# Designing a minibinder for a fungal HD domain protein

The target is an HD domain-containing protein from Dikarya. Its binding site is a largely helical surface, edged by loops, that mixes nonpolar and charged side chains.

Target sequence: MTEWLKLNNEMLFVACICHDLGASERYNGPQRFEVEGADAAADLLRAFQRSESEVHEVWTAIALHTSPGIAERITRLARLVRNGVLIDFRPAIRAAVEAVDYGITVEDALPRLEIEKVLGDAVVQQAIQTPDTKAPAASWPGILYRSSCDDPTWTGVNRAF

The starting binder, 79 residues long: SPRIKRAIVKNFLRVLLHILLFDDDDDDDDDDDDLFQSAKKKAVELLSSPDGKALMKAVFDDMDDDDADDIFAIFFGDG

Co-folded model of the target and the binder:
Amino acid sequence: MTEWLKLNNEMLFVACICHDLGASERYNGPQRFEVEGADAAADLLRAFQRSESEVHEVWTAIALHTSPGIAERITRLARLVRNGVLIDFRPAIRAAVEAVDYGITVEDALPRLEIEKVLGDAVVQQAIQTPDTKAPAASWPGILYRSSCDDPTWTGVNRAF
Amino acid sequence: SPRIKRAIVKNFLRVLLHILLFDDDDDDDDDDDDLFQSAKKKAVELLSSPDGKALMKAVFDDMDDDDADDIFAIFFGDG
Repeated sequence: MTEWLKLNNEMLFVACICHDLGASERYNGPQRFEVEGADAAADLLRAFQRSESEVHEVWTAIALHTSPGIAERITRLARLVRNGVLIDFRPAIRAAVEAVDYGITVEDALPRLEIEKVLGDAVVQQAIQTPDTKAPAASWPGILYRSSCDDPTWTGVNRAF
Repeated sequence: SPRIKRAIVKNFLRVLLHILLFDDDDDDDDDDDDLFQSAKKKAVELLSSPDGKALMKAVFDDMDDDDADDIFAIFFGDG
């Protein structure tokens, strides 16, 4: 808990806001959604005249936020974003950090709106046109895309989520 | 699509509040029931900064008014 205290709050804020922007239509592009979101955050930070060092640190945290083992070790910002995403999506991790009651309060204020299905489907839909770059084999978009290809009739939350 | 945007926006706010749970500059020896209000206060401070306001406008420039009103009511409704 104390190791979270010394981060620049603005960089954390930008990384959180932008980490899934690449799954939206506005910020869709030729690369996997993590990279497209990272590029969008870099453009915003440059528009706010932030240093290239700050831009690169935010870019790294977003680009790697679905890359377990790397995000946790490469920078503190990347680890914070990765952990926040895991706590939001994974009940076992939320329970392990003793955030179940807090999570209920958060979800009462900010309903999930079926984010697991919505995000998973958006990532797969982006991959259909250009899977080699949107869904590389060794990536989270890649496992979602393969799961969808293996069973195109599946209508629930992507089983590889 | 408006559905994707709404879900993504609420998702990043949830992620931010989970990260801010572990920021303890207001709460040195206290892990009690005010944790949500502490995290919300920190989020409001970030959103109220000049860079935070400009970023929110840039990110939400093409959101519909109902989604924007819901988000601002959560973070700015009584401030």

All structures and binding effects here come from computation, not experiment. Each round makes substitutions in the parent, the best design so far. Residues belong to the binder unless marked as the target's.

## Round 1: I4Q/R14Q/L16K/F36W

What do three substitutions in helix 1 and one in helix 2 do?

Predicted affinity is far lower. In the parent, R14 forms a salt bridge with target D88, L16 touches target F13 and C16, I4 meets target V118, and F36 lies against target Y102. Lost charge pairing and polar groups at nonpolar contacts could both hurt, but the variant cannot be reliably placed, so the cause is uncertain.

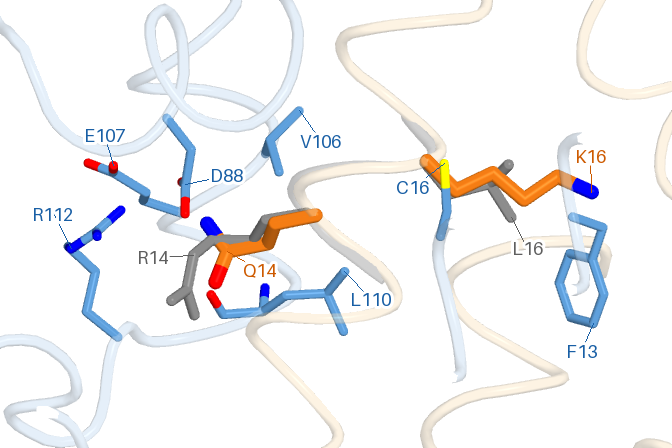
R14Q and L16K near target F13, C16 and D88, with old side chains gray, new ones orange and target residues blue. Here and below, any dashes link polar atoms that lie close in one sampled model; the description keeps to bonds found in a majority of the models.

## Round 2: F36L/L46W/L55A/A58P

How do these changes to helices 2 and 3 fare?

They are predicted to destabilize the complex greatly, and no trustworthy binding mode emerges. L55 normally fills a patch formed by target F13, V14, I17, L44 and F48, which alanine is probably too small to cover. Proline may also distort helix 3, while the other two substitutions resize side chains touching target Y102 and F13.

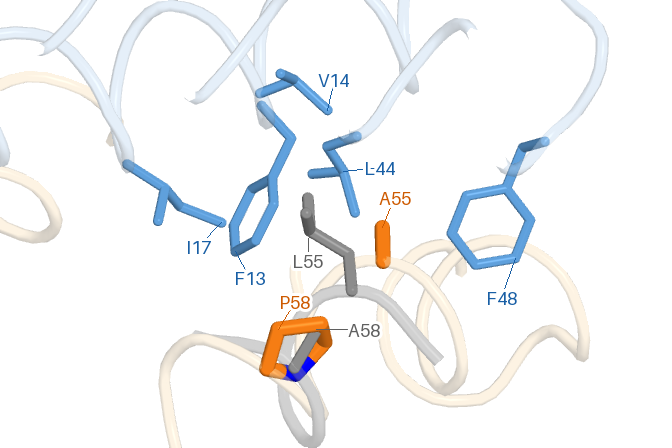
L55A and A58P with target F13, V14, I17, L44 and F48.

## Round 3: N11M/F12I/R14N/D62W

What follows from altering helix 1 and a loop together?

Binding is predicted to weaken sharply, leaving the binder's position uncertain. The substitutions remove both side chains that bond to target D88, N11 and R14, along with D62's salt bridge to target R26 and F12's ring beside target C16 and I17. No one loss can be singled out.

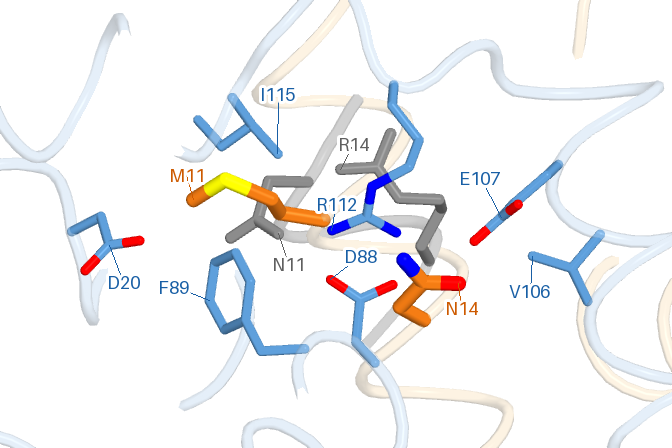
R14N and N11M, laid onto the parent's pose, near target D88, F89 and R112.

## Round 4: I4L

Does exchanging isomers at the start of helix 1 matter?

Predicted affinity is higher. Isoleucine contacts only target V118, whereas leucine also reaches target S24 and A122. Branching farther from the backbone seems to suit this spot. The variant becomes the parent.

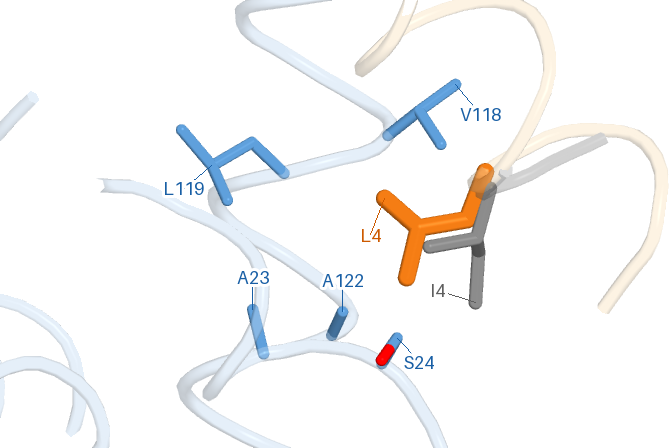
I4L with target S24, V118 and A122.

## Round 5: R14K/F22M/L47A/V59A

What is the effect of these substitutions across three helices?

The set is predicted to weaken binding severely. K14 lacks arginine's salt bridge to target D88, M22 gives up target I87 and V97, and A59 loses target L21 and only grazes target I17. A47 still touches target F13. Several losses probably add up.

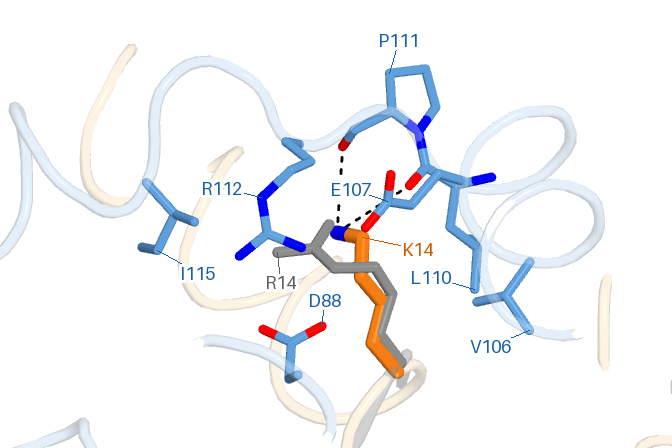
R14K with target D88, V106, L110 and R112.

## Round 6: N11I/L20E/L35I/F36S

How does this combination in helices 1 and 2 compare?

Predicted affinity is much lower, with no dependable structure to inspect. Isoleucine cannot reproduce N11's hydrogen bond to target D88, and serine is unlikely to replace F36's ring against target Y102, T105, V106 and A109. Position 20 also brings a charge near target L12. Any of these might contribute.

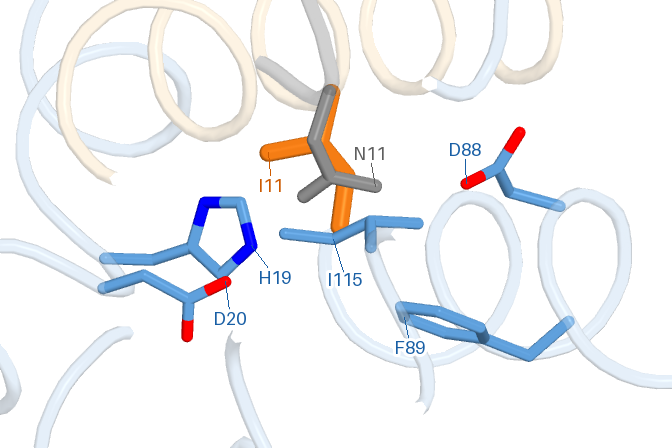
N11I with target H19, D88 and I115.

## Round 7: N11Y/V15T/H18D/S38L

What happens when the middle of helix 1 and position 38 change?

The result is predicted to destabilize the complex strongly. Y11 hydrogen-bonds to target H19 instead of target D88, T15 brings a hydroxyl beside target G84 and V85, and D18 puts a negative charge near target D88. L38 makes no lasting contact. Poorer matching around that aspartate is a plausible, unisolated cause.

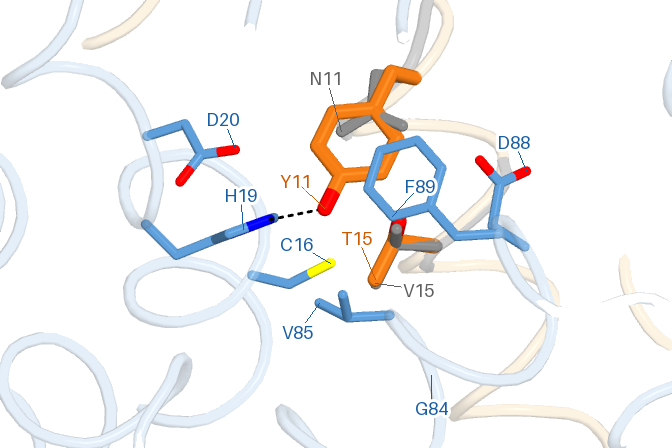
N11Y and V15T with target H19, G84, V85 and D88.

## Round 8: L4I/L13F/L20F/L47K

Where do three nonpolar exchanges and a new lysine lead?

Predicted affinity ends up far lower. Restoring I4 forfeits target S24 and A122, reversing round 4. F13 only brushes target L110, and K47 scarcely reaches target F13. F20 gains contact with target L12, apparently too little to compensate.

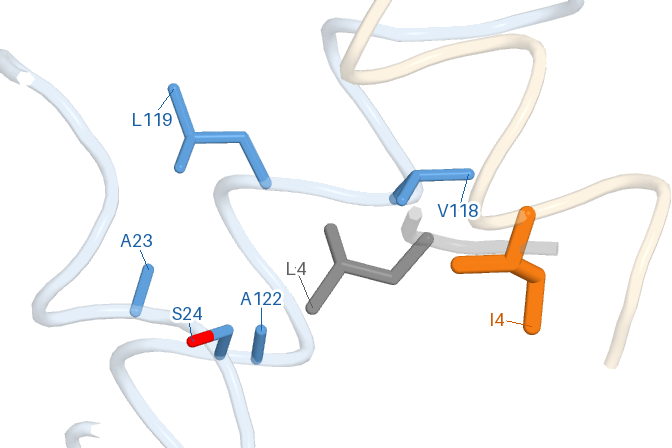
L4I with target S24, V118 and A122.

## Round 9: K10E

What does reversing a charge in helix 1 do?

It is predicted to weaken binding. K10 lies along target L110, P111 and L113, and glutamate loses the proline contact. No salt bridge is broken, so the shorter side chain may simply cover this loop less well.

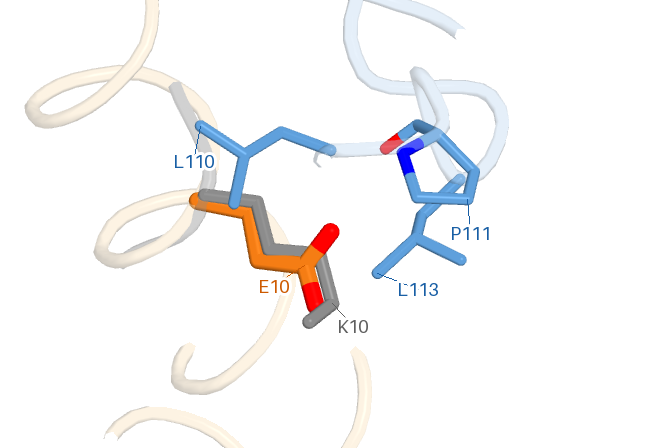
K10E with target L110, P111 and L113.

## Round 10: F36H

How does histidine compare with phenylalanine in helix 2?

Predicted affinity is lower. H36 keeps target Y102 but loses target T105, V106 and A109, and neighboring L35 loses its own contact with that tyrosine. The smaller, more polar ring seems a poorer fit for this mostly nonpolar patch.

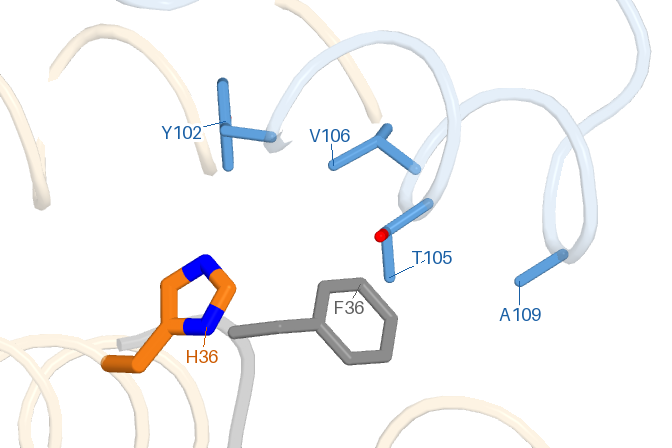
F36H with target Y102, T105, V106 and A109.

## Round 11: R14K/K42R/L47Q/I74F

What comes of two basic exchanges and two replaced nonpolar residues?

Together they are predicted to destabilize the complex greatly, and the binder's placement is doubtful. The parent's K42 has no stable contact, but R14 pairs with target D88, L47 touches target F13, and I74 meets target A109 and L110. Disturbing those three could explain the result.

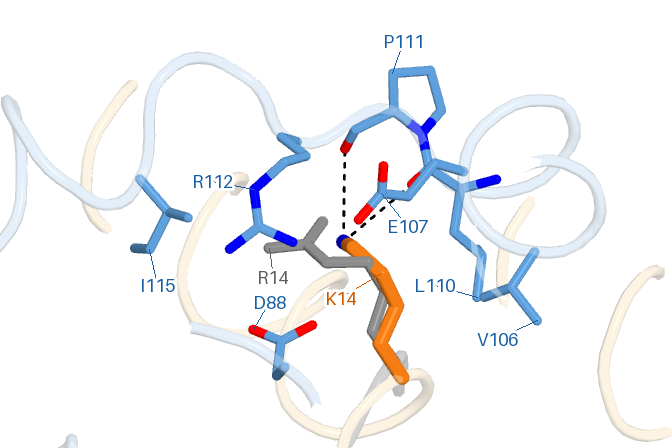
R14K with target D88, L110, P111 and R112.

## Round 12: L47V/D61G/I74S/D78N

How does the binder respond to smaller side chains and fewer acids?

The combination is predicted to strengthen binding. V47 retains target F13. G61 gives up a salt bridge to target R26, S74 only skims target A109, and N78 stays clear of the target. F75 now contacts target L110, perhaps standing in for I74, but the contacts do not fully explain the gain. All four substitutions are carried forward.

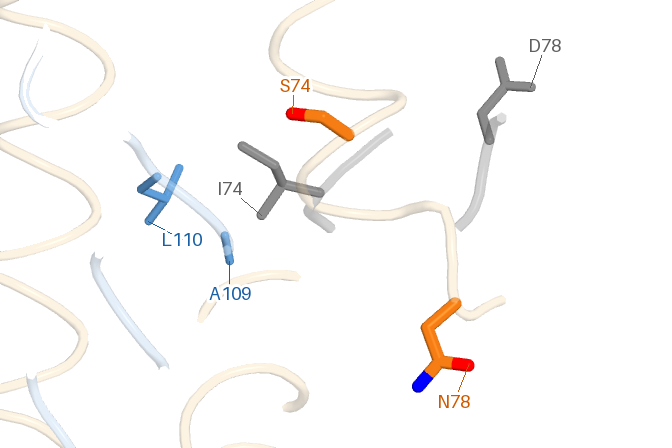
I74S and D78N with target A109 and L110.

## Round 13: R14K

What does lysine at position 14 do alone?

Predicted affinity is lower. K14 keeps the hydrogen bonds to the backbone of target L110 and P111, but loses the salt bridge to target D88 and the packing against target V106 and R112. Arginine's long, forked side chain can apparently serve both the aspartate and the loop, so positive charge alone seems insufficient.

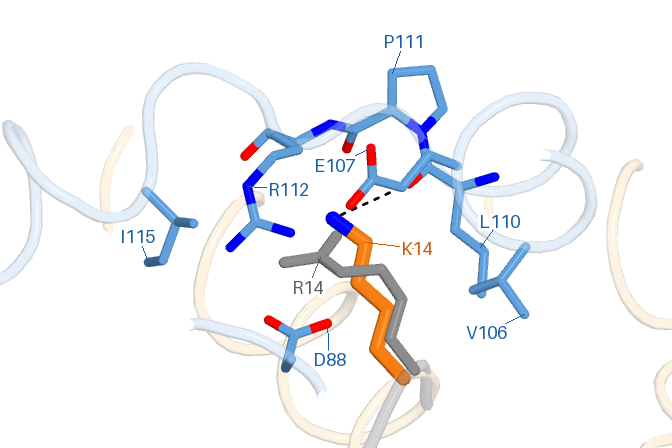
R14K with target D88, V106, L110, P111 and R112.

## Round 14: K10L

What if position 10 becomes nonpolar?

Predicted affinity is essentially unchanged. Leucine touches target L110, P111 and L113, just as lysine does. Taken with K10E, this suggests that covering the loop matters more than carrying a positive charge. The parent keeps K10.

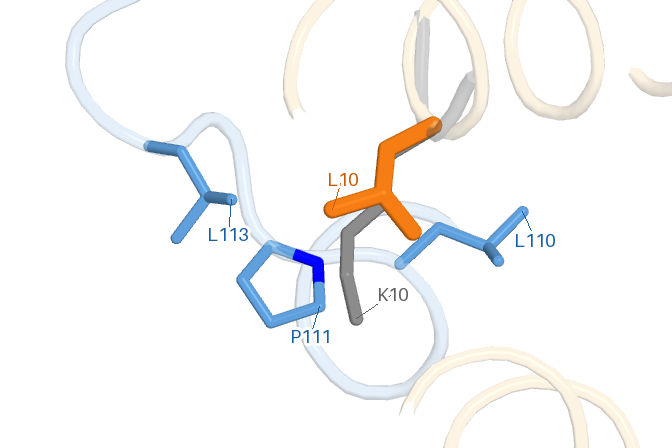
K10L with target L110, P111 and L113.

## Round 15: D25I/F36L/L46A/L55K

What is the net effect of these loop and helix substitutions?

They are predicted to leave binding about the same. L36 retains only target Y102, A46 loses target N9, and I25 makes no persistent contact. In helix 3, K55 adds a salt bridge to target E10. Gains and losses may cancel, and the parent stays.

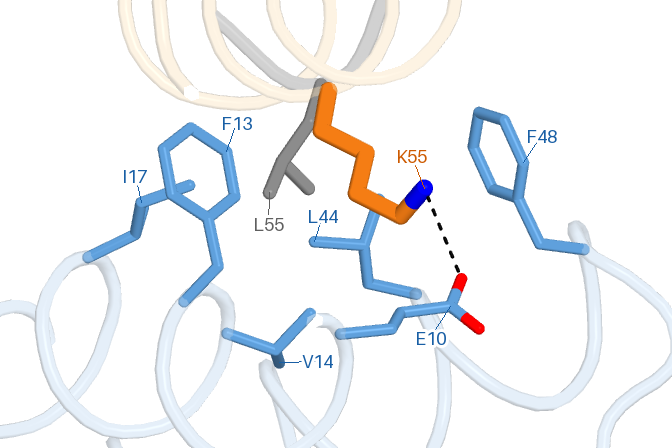
L55K with target E10, F13, V14 and F48.

## Round 16: R14H

How does histidine fare at position 14?

Binding is predicted to weaken dramatically. H14 hydrogen-bonds to target D88 and R112, but the salt bridge and the bond to the backbone of target P111 disappear. N11 also loses its bond to target D88. A short, mostly neutral ring seems an even poorer substitute than lysine.

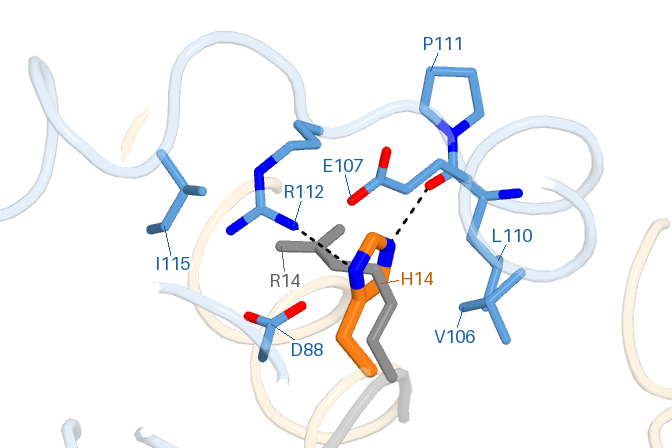
R14H with target D88, E107, P111 and R112.

## Round 17: L55K

What does lysine at position 55 do by itself?

It is predicted to stabilize the complex. K55 loses target I17, but its carbon chain still lies against target F13, V14, L44 and F48, while its amine pairs with target E10. That pairing appears to outweigh the like charge of nearby target R50, and the accompanying substitutions in round 15 probably masked the benefit. This variant becomes the parent.

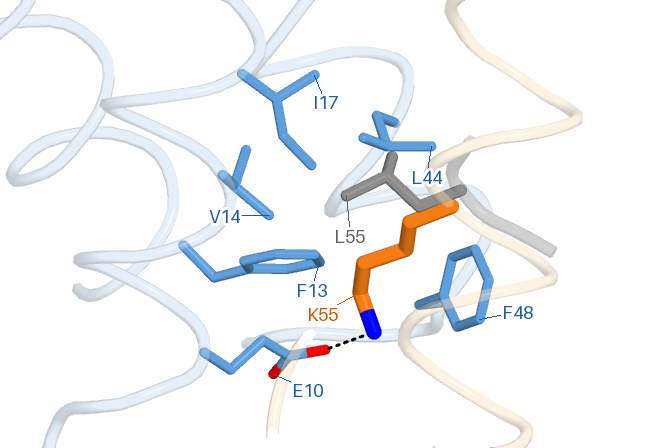
L55K with target E10, F13, V14, I17, L44 and F48.

## The resulting design

The best design carries I4L/L47V/L55K/D61G/I74S/D78N. Its predicted affinity is far higher than the starting binder's, and its interface is modelled with confidence.

Final sequence: SPRLKRAIVKNFLRVLLHILLFDDDDDDDDDDDDLFQSAKKKAVELVSSPDGKAKMKAVFGDMDDDDADDIFASFFGNG

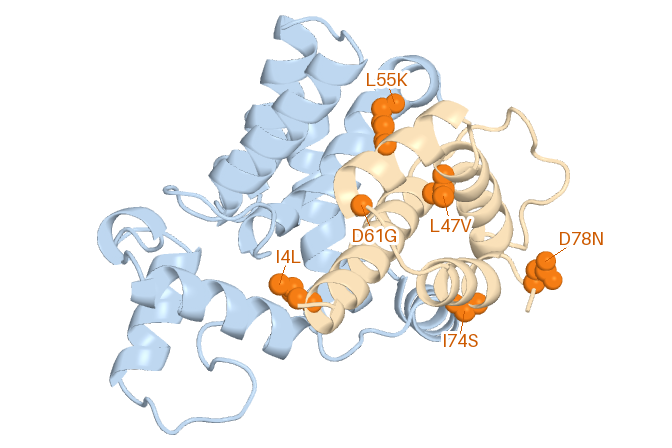
The final complex, with the target pale blue, the binder pale orange and side chains that differ from the start as orange spheres.

## What this target wants

The predictions favor an interface built on helix 1, with arginine at position 14 linking target D88 to the backbone of target L110 and P111. They prefer leucine to isoleucine at position 4, near target S24 and V118, and accept lysine or leucine at position 10. Beyond helix 1, they favor phenylalanine at position 36 against target Y102, T105 and V106, and lysine at position 55, which combines nonpolar contact with a salt bridge to target E10.

Evidence from combined substitutions is less certain, but supports keeping N11 and H18 beside target D88 and nonpolar side chains at positions 12, 15, 16, 22, 47 and 59. The predictions disfavor lysine or histidine at position 14, glutamate at 10 and histidine at 36, and, more tentatively, an acid next to target D88.